The target is the filamentation induced by cAMP protein Fic-like C-terminal domain-containing protein from Gammaproteobacteria.

Target sequence: MLEMILRALEQSLTPQVGELLAALKGEMSREAIQSALQLQDRKSFRERYLQPALNAGWIEMTLPDKPNSRLQKYRLTAEGAVQRRQQ

Starting antibody Fv, numbered sequentially along each chain: VH: EVQLVQSGAEVKKPGASVKVSCKASGYTLYSDIRHWVRQAPGQGLEWIGGILVYSGTAFYRRKFQGRVTMTADTSTSTVYMELSSLRSEDTAVYYCARSDVLKPAFHYWGQGTLVTVSS VL: DVQVTQSPSSLSASVGDRVTITCRSSESVLSDDGYDYLSWYLHKPGKAPQLLIYEASNRASGVPDRFSGSGSGTDFTLTISSLQPEDFATYYCQQTHGDEYTFGQGTKVEIK

Predicted structure:
């Protein structure tokens, strides 16, 4: 349990995830976050920013019962807010 | 390596309910989605639904809406699927599988649980 | 609802043959993140399904390189470049773009 959580946190402690946490204001769509970070490559955004932040539990979906919804947005969790303040 | 271990085979009568468990070990992520897939004799694979383990939020194939309930125990990384009002066509091997939120391919599978519904 | 249909339903082939299985989706499975959410699985009786290909063309860990996937949008292909005796199985495509994560009906590959 602890070892598995620490591994997820280690993989998410990157400058890219830090930038995502800093850019998040309220609830934002994937496209809004990517635009705020001025990133063009949607695949790299998913792999290096969005997925790792979700893996660490620092952000969460606003529509968790419809993971593929086009109305999906993301927001900081309480733990993500703590992580942002520490960086 | 992630391993998914399911509860043992069940024999039920029509009208009963069955509850199957799926425990994960190895790597665990906050983005863990656990899925249930079944295969009836002579049939293909059929997705039943999934649950975001850490939020406890489930989403179901419409065919099963109202008959299936998925729950999670985050302390043990165990999910449960309960299927009610069983019929003979619910006889199948039930598999659990795991994906991530943004990468919804099923990389890890449990060993399967045979559920037999017979009068 | 996004539906996927495989072709053929079954085939017989010899060891060493090139085998091609197709999967057609009723709607595009190309997501806003630039990935096609189409996977291929191998399933043998008495065993759990095994992921072969995800995101249309990415080979899963431990899968031999004779397996490859191609296509985008609505039309997808699984290719086995040189069929081996252990490749006798039923193959399924699956889309995970829609609200329901539907599988194709399966393609049974039999060794002559």

All structures and changes in binding described here come from prediction, not measurement.

Step 1 makes VL D33Y and VL Y35F. The aspartate forms salt bridges with target R30 and R46, while the tyrosine lies against K43 and R46 and hydrogen-bonds to E47. The pair is expected to enhance affinity, and this variant becomes the parent for further mutations. VL Y33 now rests on target R30 and bonds through its backbone to R42, and VL F35 covers target R42 and R46. Aromatic rings may suit these long arginine side chains, though neither mutation can be credited alone.

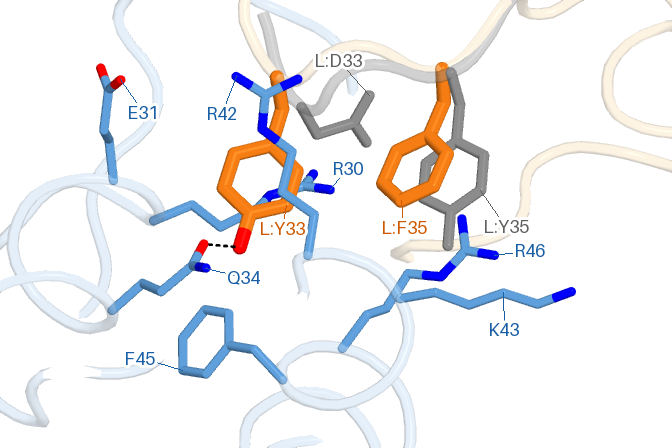
VL D33Y and Y35F near target R30, R42 and R46, with old side chains gray, new ones orange and target residues blue. The close-ups each come from a single predicted structure, whose polar contacts are dashed; the text counts only contacts that most of the models share.

Step 2 tries VH Y30H and VH T57V. The tyrosine touches target I5 and N55 to G57, pairing backbones with N55, and the threonine meets P64 and D65. Predicted affinity is essentially unchanged, so the parent stays. Histidine keeps the backbone bond and valine keeps threonine's contacts, which probably explains the tolerance.

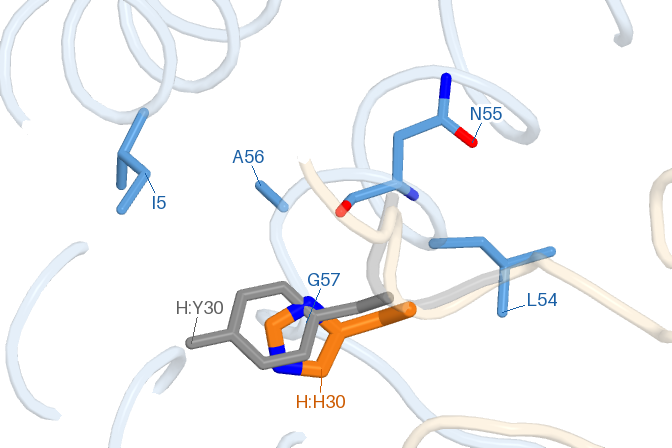
VH Y30H beside target N55, A56 and G57.

In step 3, VH F59E replaces a ring lying on target D65 and P67, and VL T96S alters a residue whose backbone bonds to target N68. A large reduction in affinity is expected. Serine preserves its bond. Glutamate gains a salt bridge with target K66 but leaves P67 and sits near D65, suggesting lost packing and charge repulsion.

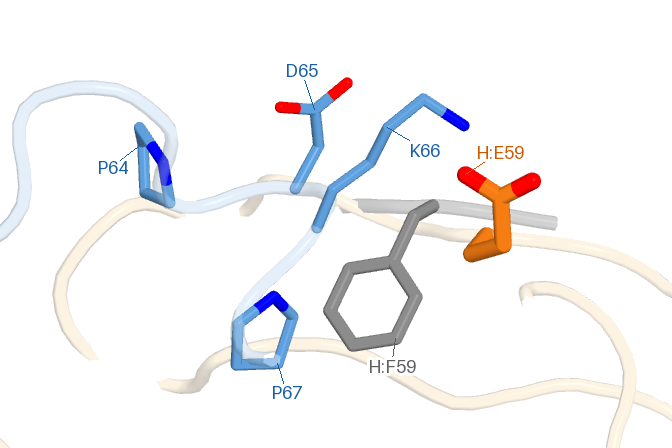
VH F59E near target D65, K66 and P67.

Step 4 combines VH Y27D, VH L102K and VL E55R. On the target, the tyrosine contacts R7 and Q11, the leucine nestles among R46, L50, Q51 and L54, and the glutamate pairs with R46. These mutations are expected to reduce affinity sharply. No reliable complex emerges, but two new positive charges near target R46 are a plausible cause.

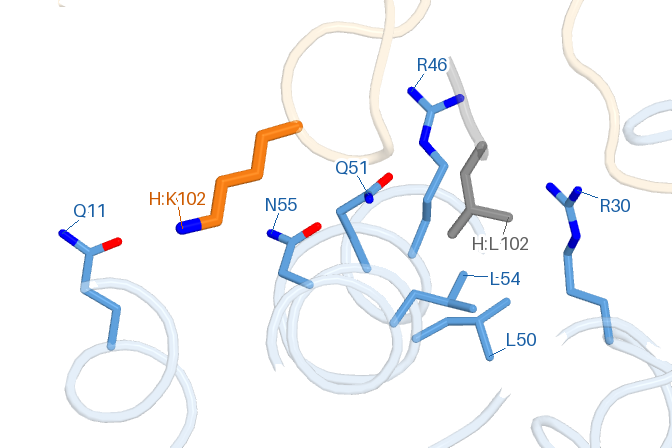
VH L102K, overlaid on the parent's pose, near target R46, L50 and L54.

Step 5 introduces VH Y30T, VL D32G and VL D99S. The tyrosine sits against target N55, VL D32 forms a salt bridge with target R70, and VL D99 only grazes target K66. Affinity is expected to fall steeply. Without a dependable pose, the lost ring and salt bridge are only possible explanations.

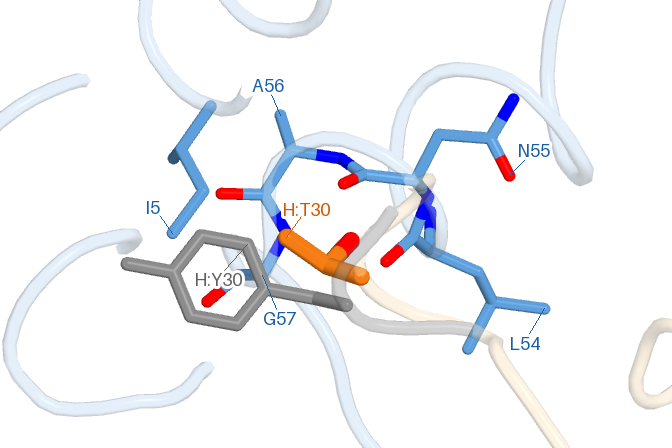
VH Y30T, overlaid on the parent's pose, near target I5 and N55.

Step 6 makes VH P104R, VL D32S and VL Y33D. The old residues respectively skim target N68, pair with R70, and contact R30 and R42. The combination is expected to reduce affinity. Arginine gains a hydrogen bond to target N68 and aspartate a salt bridge with R30, apparently too little to replace the ring and the R70 pairing.

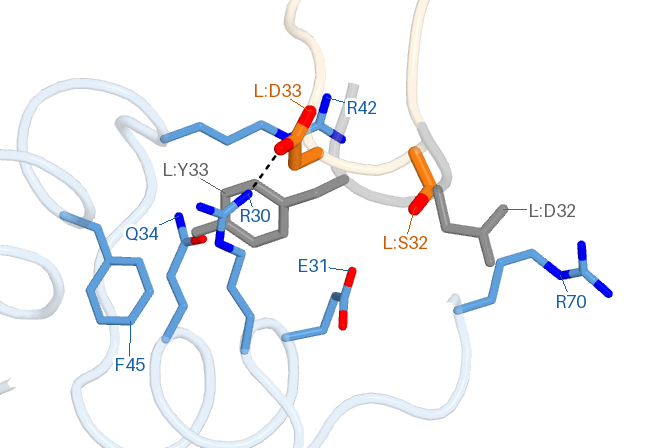
VL Y33D and D32S near target R30, R42 and R70.

Step 7 pairs VH L102K, at the leucine against target L50 and L54, with VL Y101Q, at a tyrosine hydrogen-bonded to target N68. Greatly reduced affinity is expected, and the antibody cannot be placed confidently. Both variants carrying this lysine behave alike, hinting that the partly hydrophobic site resists a positive charge, although neither isolates it.

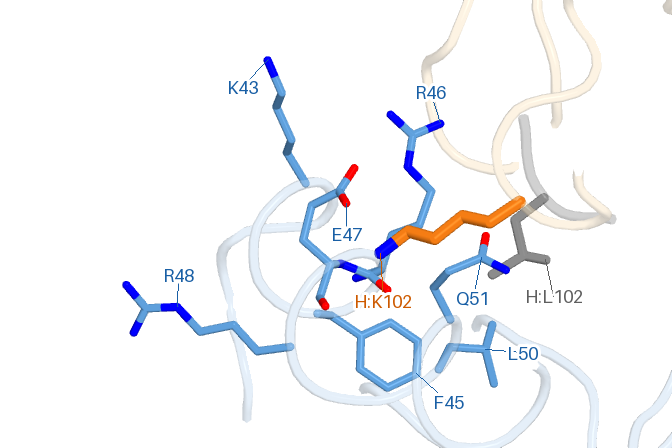
VH L102K, overlaid on the parent's pose, beside target R46, L50 and Q51.

Step 8 tests VH K103I and VL Y101A. The lysine lies along target R46 and pairs with E47, and the tyrosine bonds to N68. This is expected to reduce affinity substantially. Isoleucine still touches target R46 but cannot form the salt bridge, and alanine makes no lasting contact. Either loss could matter.

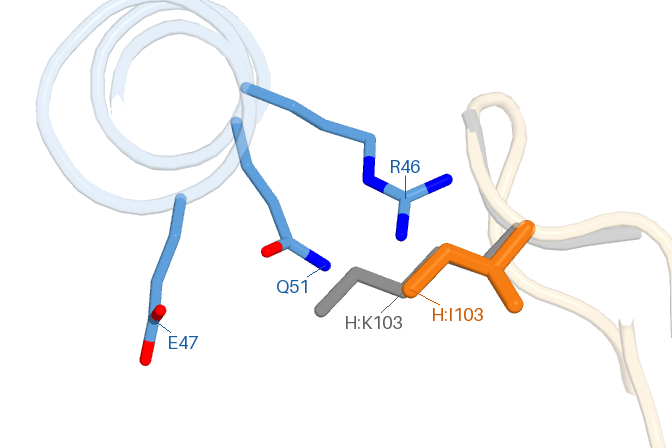
VH K103I beside target R46 and E47.

In step 9, VH Y54R changes a residue at the fringe of target M1 and I5, and VL Y101E changes the tyrosine bonded to target N68. Expected affinity drops markedly. Arginine finds no steady partner, while glutamate retains the hydrogen bond. The contacts explain little, though the missing rings may contribute.

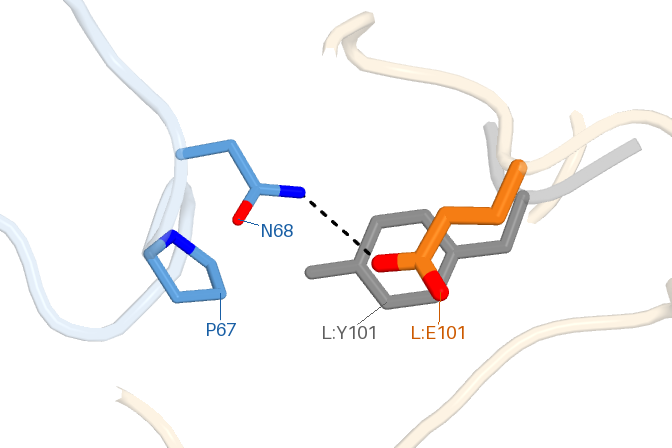
VL Y101E near target P67 and N68.

Step 10 brings together VH T57I, VL Y37W and VL Y101V. The threonine touches target P64 and D65, and both tyrosines meet N68. The set is expected to reduce affinity severely and yields no trustworthy pose. Enlarging one ring while removing another may distort the surface that receives target N68.

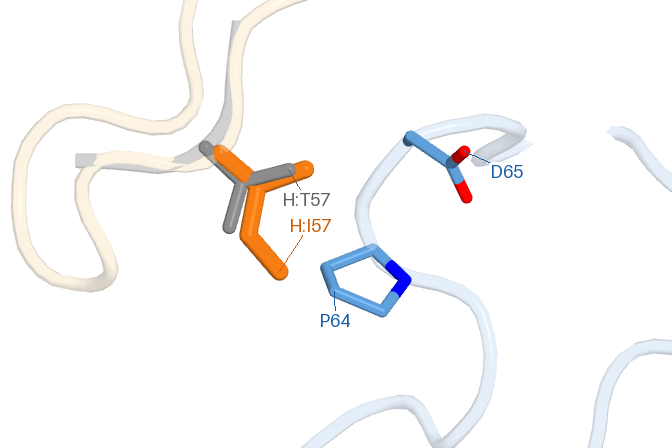
VH T57I, overlaid on the parent's pose, near target P64 and D65.

Step 11 makes VH S31K and VL Y33P. The serine touches target L54 and hydrogen-bonds to N55, and the tyrosine contacts R30 and R42. A large loss of affinity is predicted. Proline keeps both partners, but lysine loses the bond to target N55, as does the backbone of VH Y30. The longer side chain probably unsettles this VH loop.

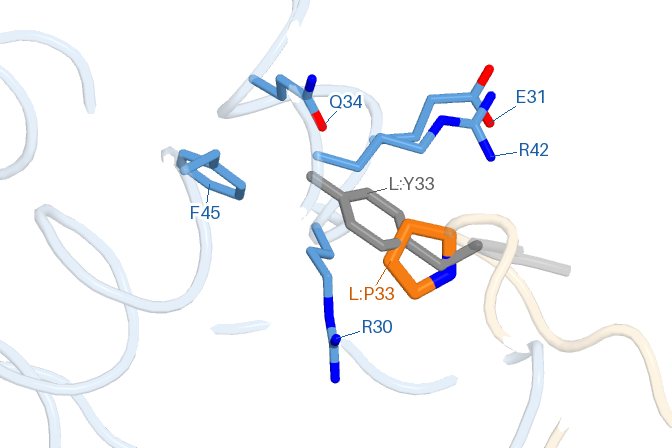
VL Y33P beside target R30 and R42.

Step 12 combines VH Y30N, VL D32S and VL Y33D, at residues whose target partners include N55, R70 and R30, respectively. These changes are expected to reduce affinity. Asparagine bonds to the backbone of target N55, serine to E31, and aspartate pairs with R30. The new polar contacts seem not to repay the loss of two rings and the R70 salt bridge.

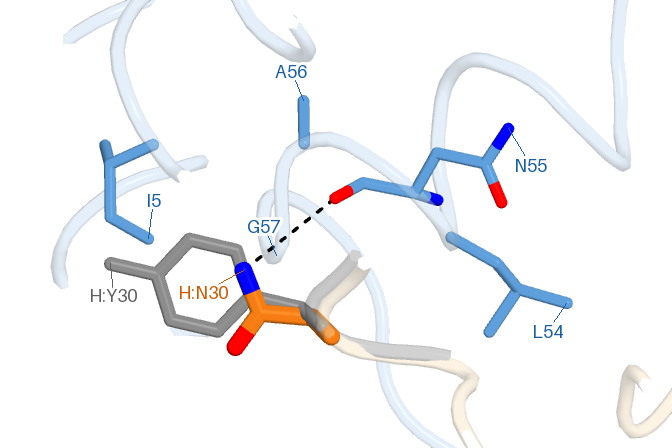
VH Y30N near target N55 and G57.

Step 13 applies VH P104V and VL Y37D. The proline brushes target N68, and the tyrosine rests against it. Reduced affinity is expected. Neither replacement holds a target contact, and VL Y101 loses its bond to target N68, suggesting that these residues help shape its site.

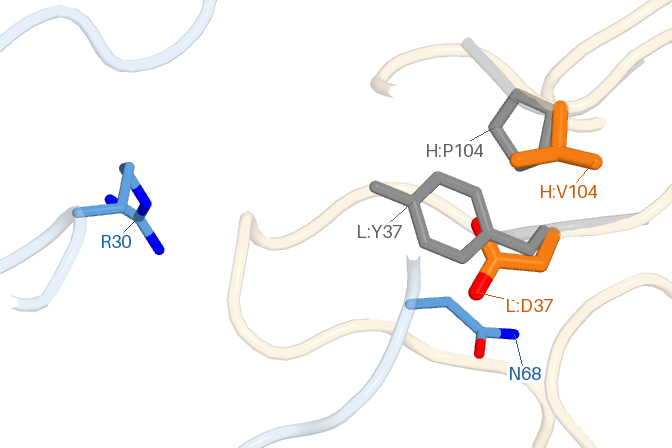
VL Y37D and VH P104V around target N68.

Step 14 introduces VH L29I, S31R and T57D. On the target, the leucine touches A8 and N55, the serine L54 and N55, and the threonine P64 and D65. The trio is expected to reduce affinity greatly. Isoleucine keeps only target N55, aspartate only P64, and arginine shifts onto N55 and G57. VH Y30 loses its backbone bond as in step 11, again suggesting that VH position 31 should stay small.

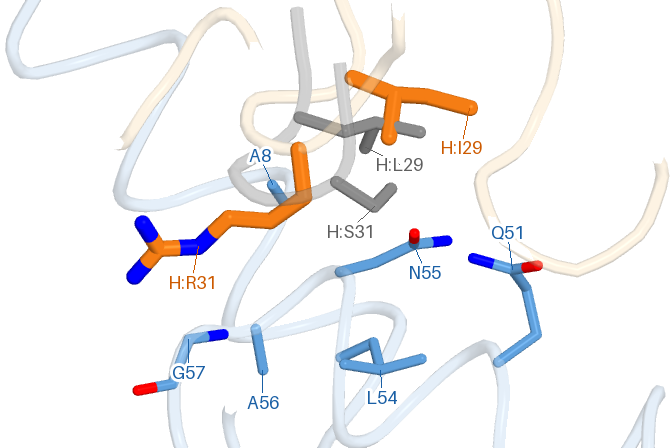
VH S31R and L29I near target A8, N55 and G57.

Step 15 tries VH I33R, VH T57R and VL Y33T. The isoleucine meets target P67, the threonine P64 and D65, and the tyrosine R30 and R42. Affinity is expected to be far lower. VH R33 still touches target P67, VH R57 pairs with target D65, and VL T33 bonds to target R30. However, VH F59 and VL Y101 lose their respective contacts with target P67 and N68, so the arginines may disturb the fit to that loop.

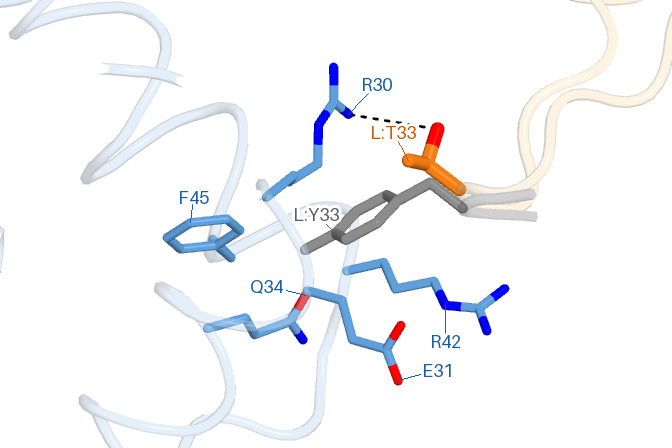
VL Y33T beside target R30 and R42.

Step 16 makes VH V101E, VL F35W and VL D99Y. The valine lies on target L54 and M61, the phenylalanine on R42 and R46, and the aspartate scarcely reaches K66. A major reduction in affinity is expected, with no credible pose. Charge on a hydrophobic patch, or crowding by the larger rings, could be responsible.

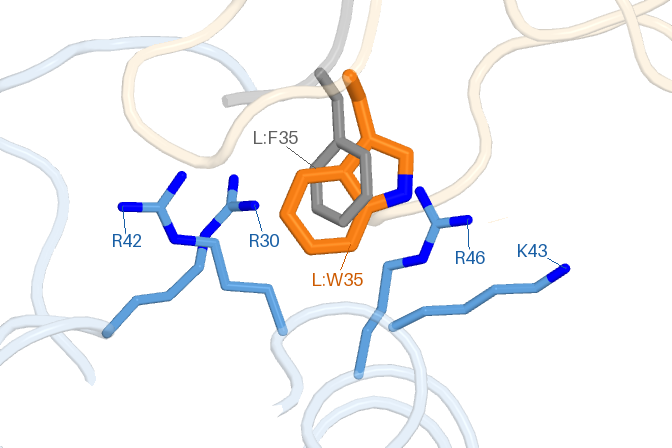
VL F35W, overlaid on the parent's pose, near target R42 and R46.

Step 17 tests VH Y30F, VL D99N and VL Y101F, at residues that respectively lie against target N55, graze K66 and bond to N68. Affinity is expected to stay about the same, and the parent is retained. VH F30 reproduces tyrosine's contacts, VL N99 rests on target K66, and VL F101 just reaches target N68. Since every non-aromatic replacement of VL Y101 accompanies a large predicted loss, its ring may matter more than its hydrogen bond.

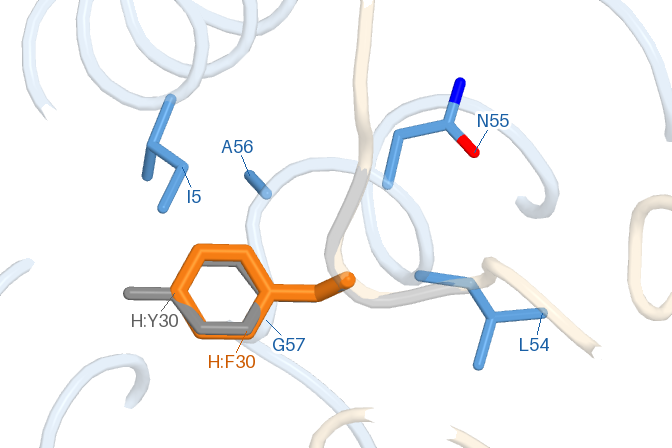
VH Y30F against target I5, N55, A56 and G57.

Step 18 combines VH L29D, VH D100N and VL N58D. The leucine contacts target A8 and N55, while the other two lightly touch Q51 and K43, respectively. The mutations are expected to enhance affinity and are carried forward. VL D58 forms a salt bridge with target K43, VH D29 stays on target N55, and VH N100 remains peripheral. Elsewhere, VH S31 gains a hydrogen bond to target Q51. Better charge matching is a plausible reason, but the individual contributions are unresolved.

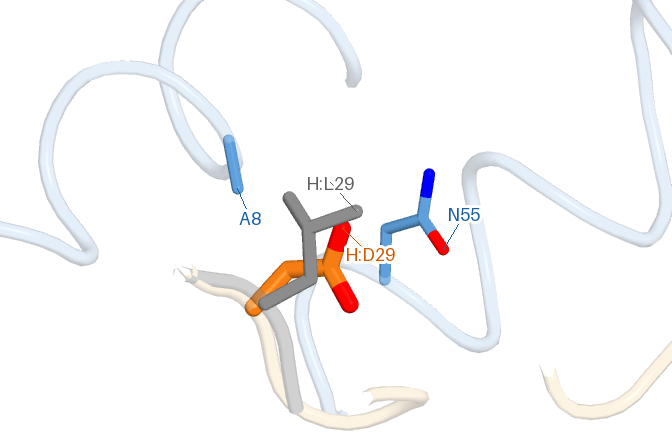
VH L29D near target A8 and N55.

The best design is the product of step 18, carrying VH L29D and D100N with VL D33Y, Y35F and N58D. Together these are expected to enhance affinity greatly over the starting antibody.

Final sequence: VH: EVQLVQSGAEVKKPGASVKVSCKASGYTDYSDIRHWVRQAPGQGLEWIGGILVYSGTAFYRRKFQGRVTMTADTSTSTVYMELSSLRSEDTAVYYCARSNVLKPAFHYWGQGTLVTVSS VL: DVQVTQSPSSLSASVGDRVTITCRSSESVLSDYGFDYLSWYLHKPGKAPQLLIYEASDRASGVPDRFSGSGSGTDFTLTISSLQPEDFATYYCQQTHGDEYTFGQGTKVEIK

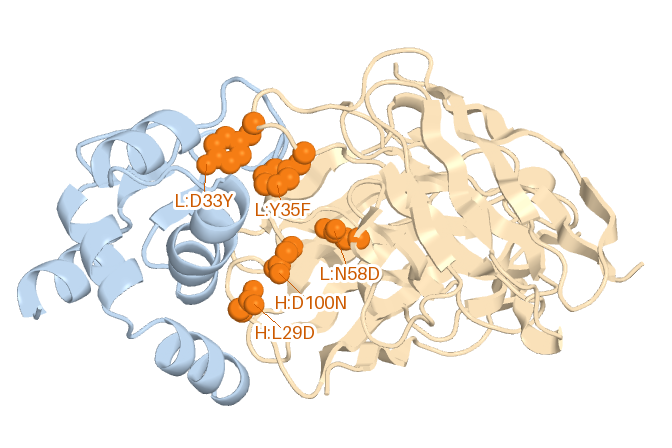
The final complex, with the target pale blue, the antibody pale orange and the mutated side chains as orange spheres.

The predictions favor a binder with nonpolar VH V101 and L102 against target L50, L54 and M61, and aromatic VL Y33 and F35 against target R30, R42 and R46. Around target N55, they favor a ring at VH position 30 and a small hydrogen-bonding residue at VH position 31. The target loop from P64 to N68 appears best served by compact VH T57, hydrophobic VH I33 and F59, and a ring at VL position 101. Matched charges complete the interface: VL D32, E55 and D58 face target R70, R46 and K43, and VH K103 faces target E47.

Although mutations made in groups leave each assignment tentative, the predictions argue against charges at VH positions 59, 101 and 102, long side chains at VH position 31, and trading interface rings for small polar residues merely to add a hydrogen bond or salt bridge.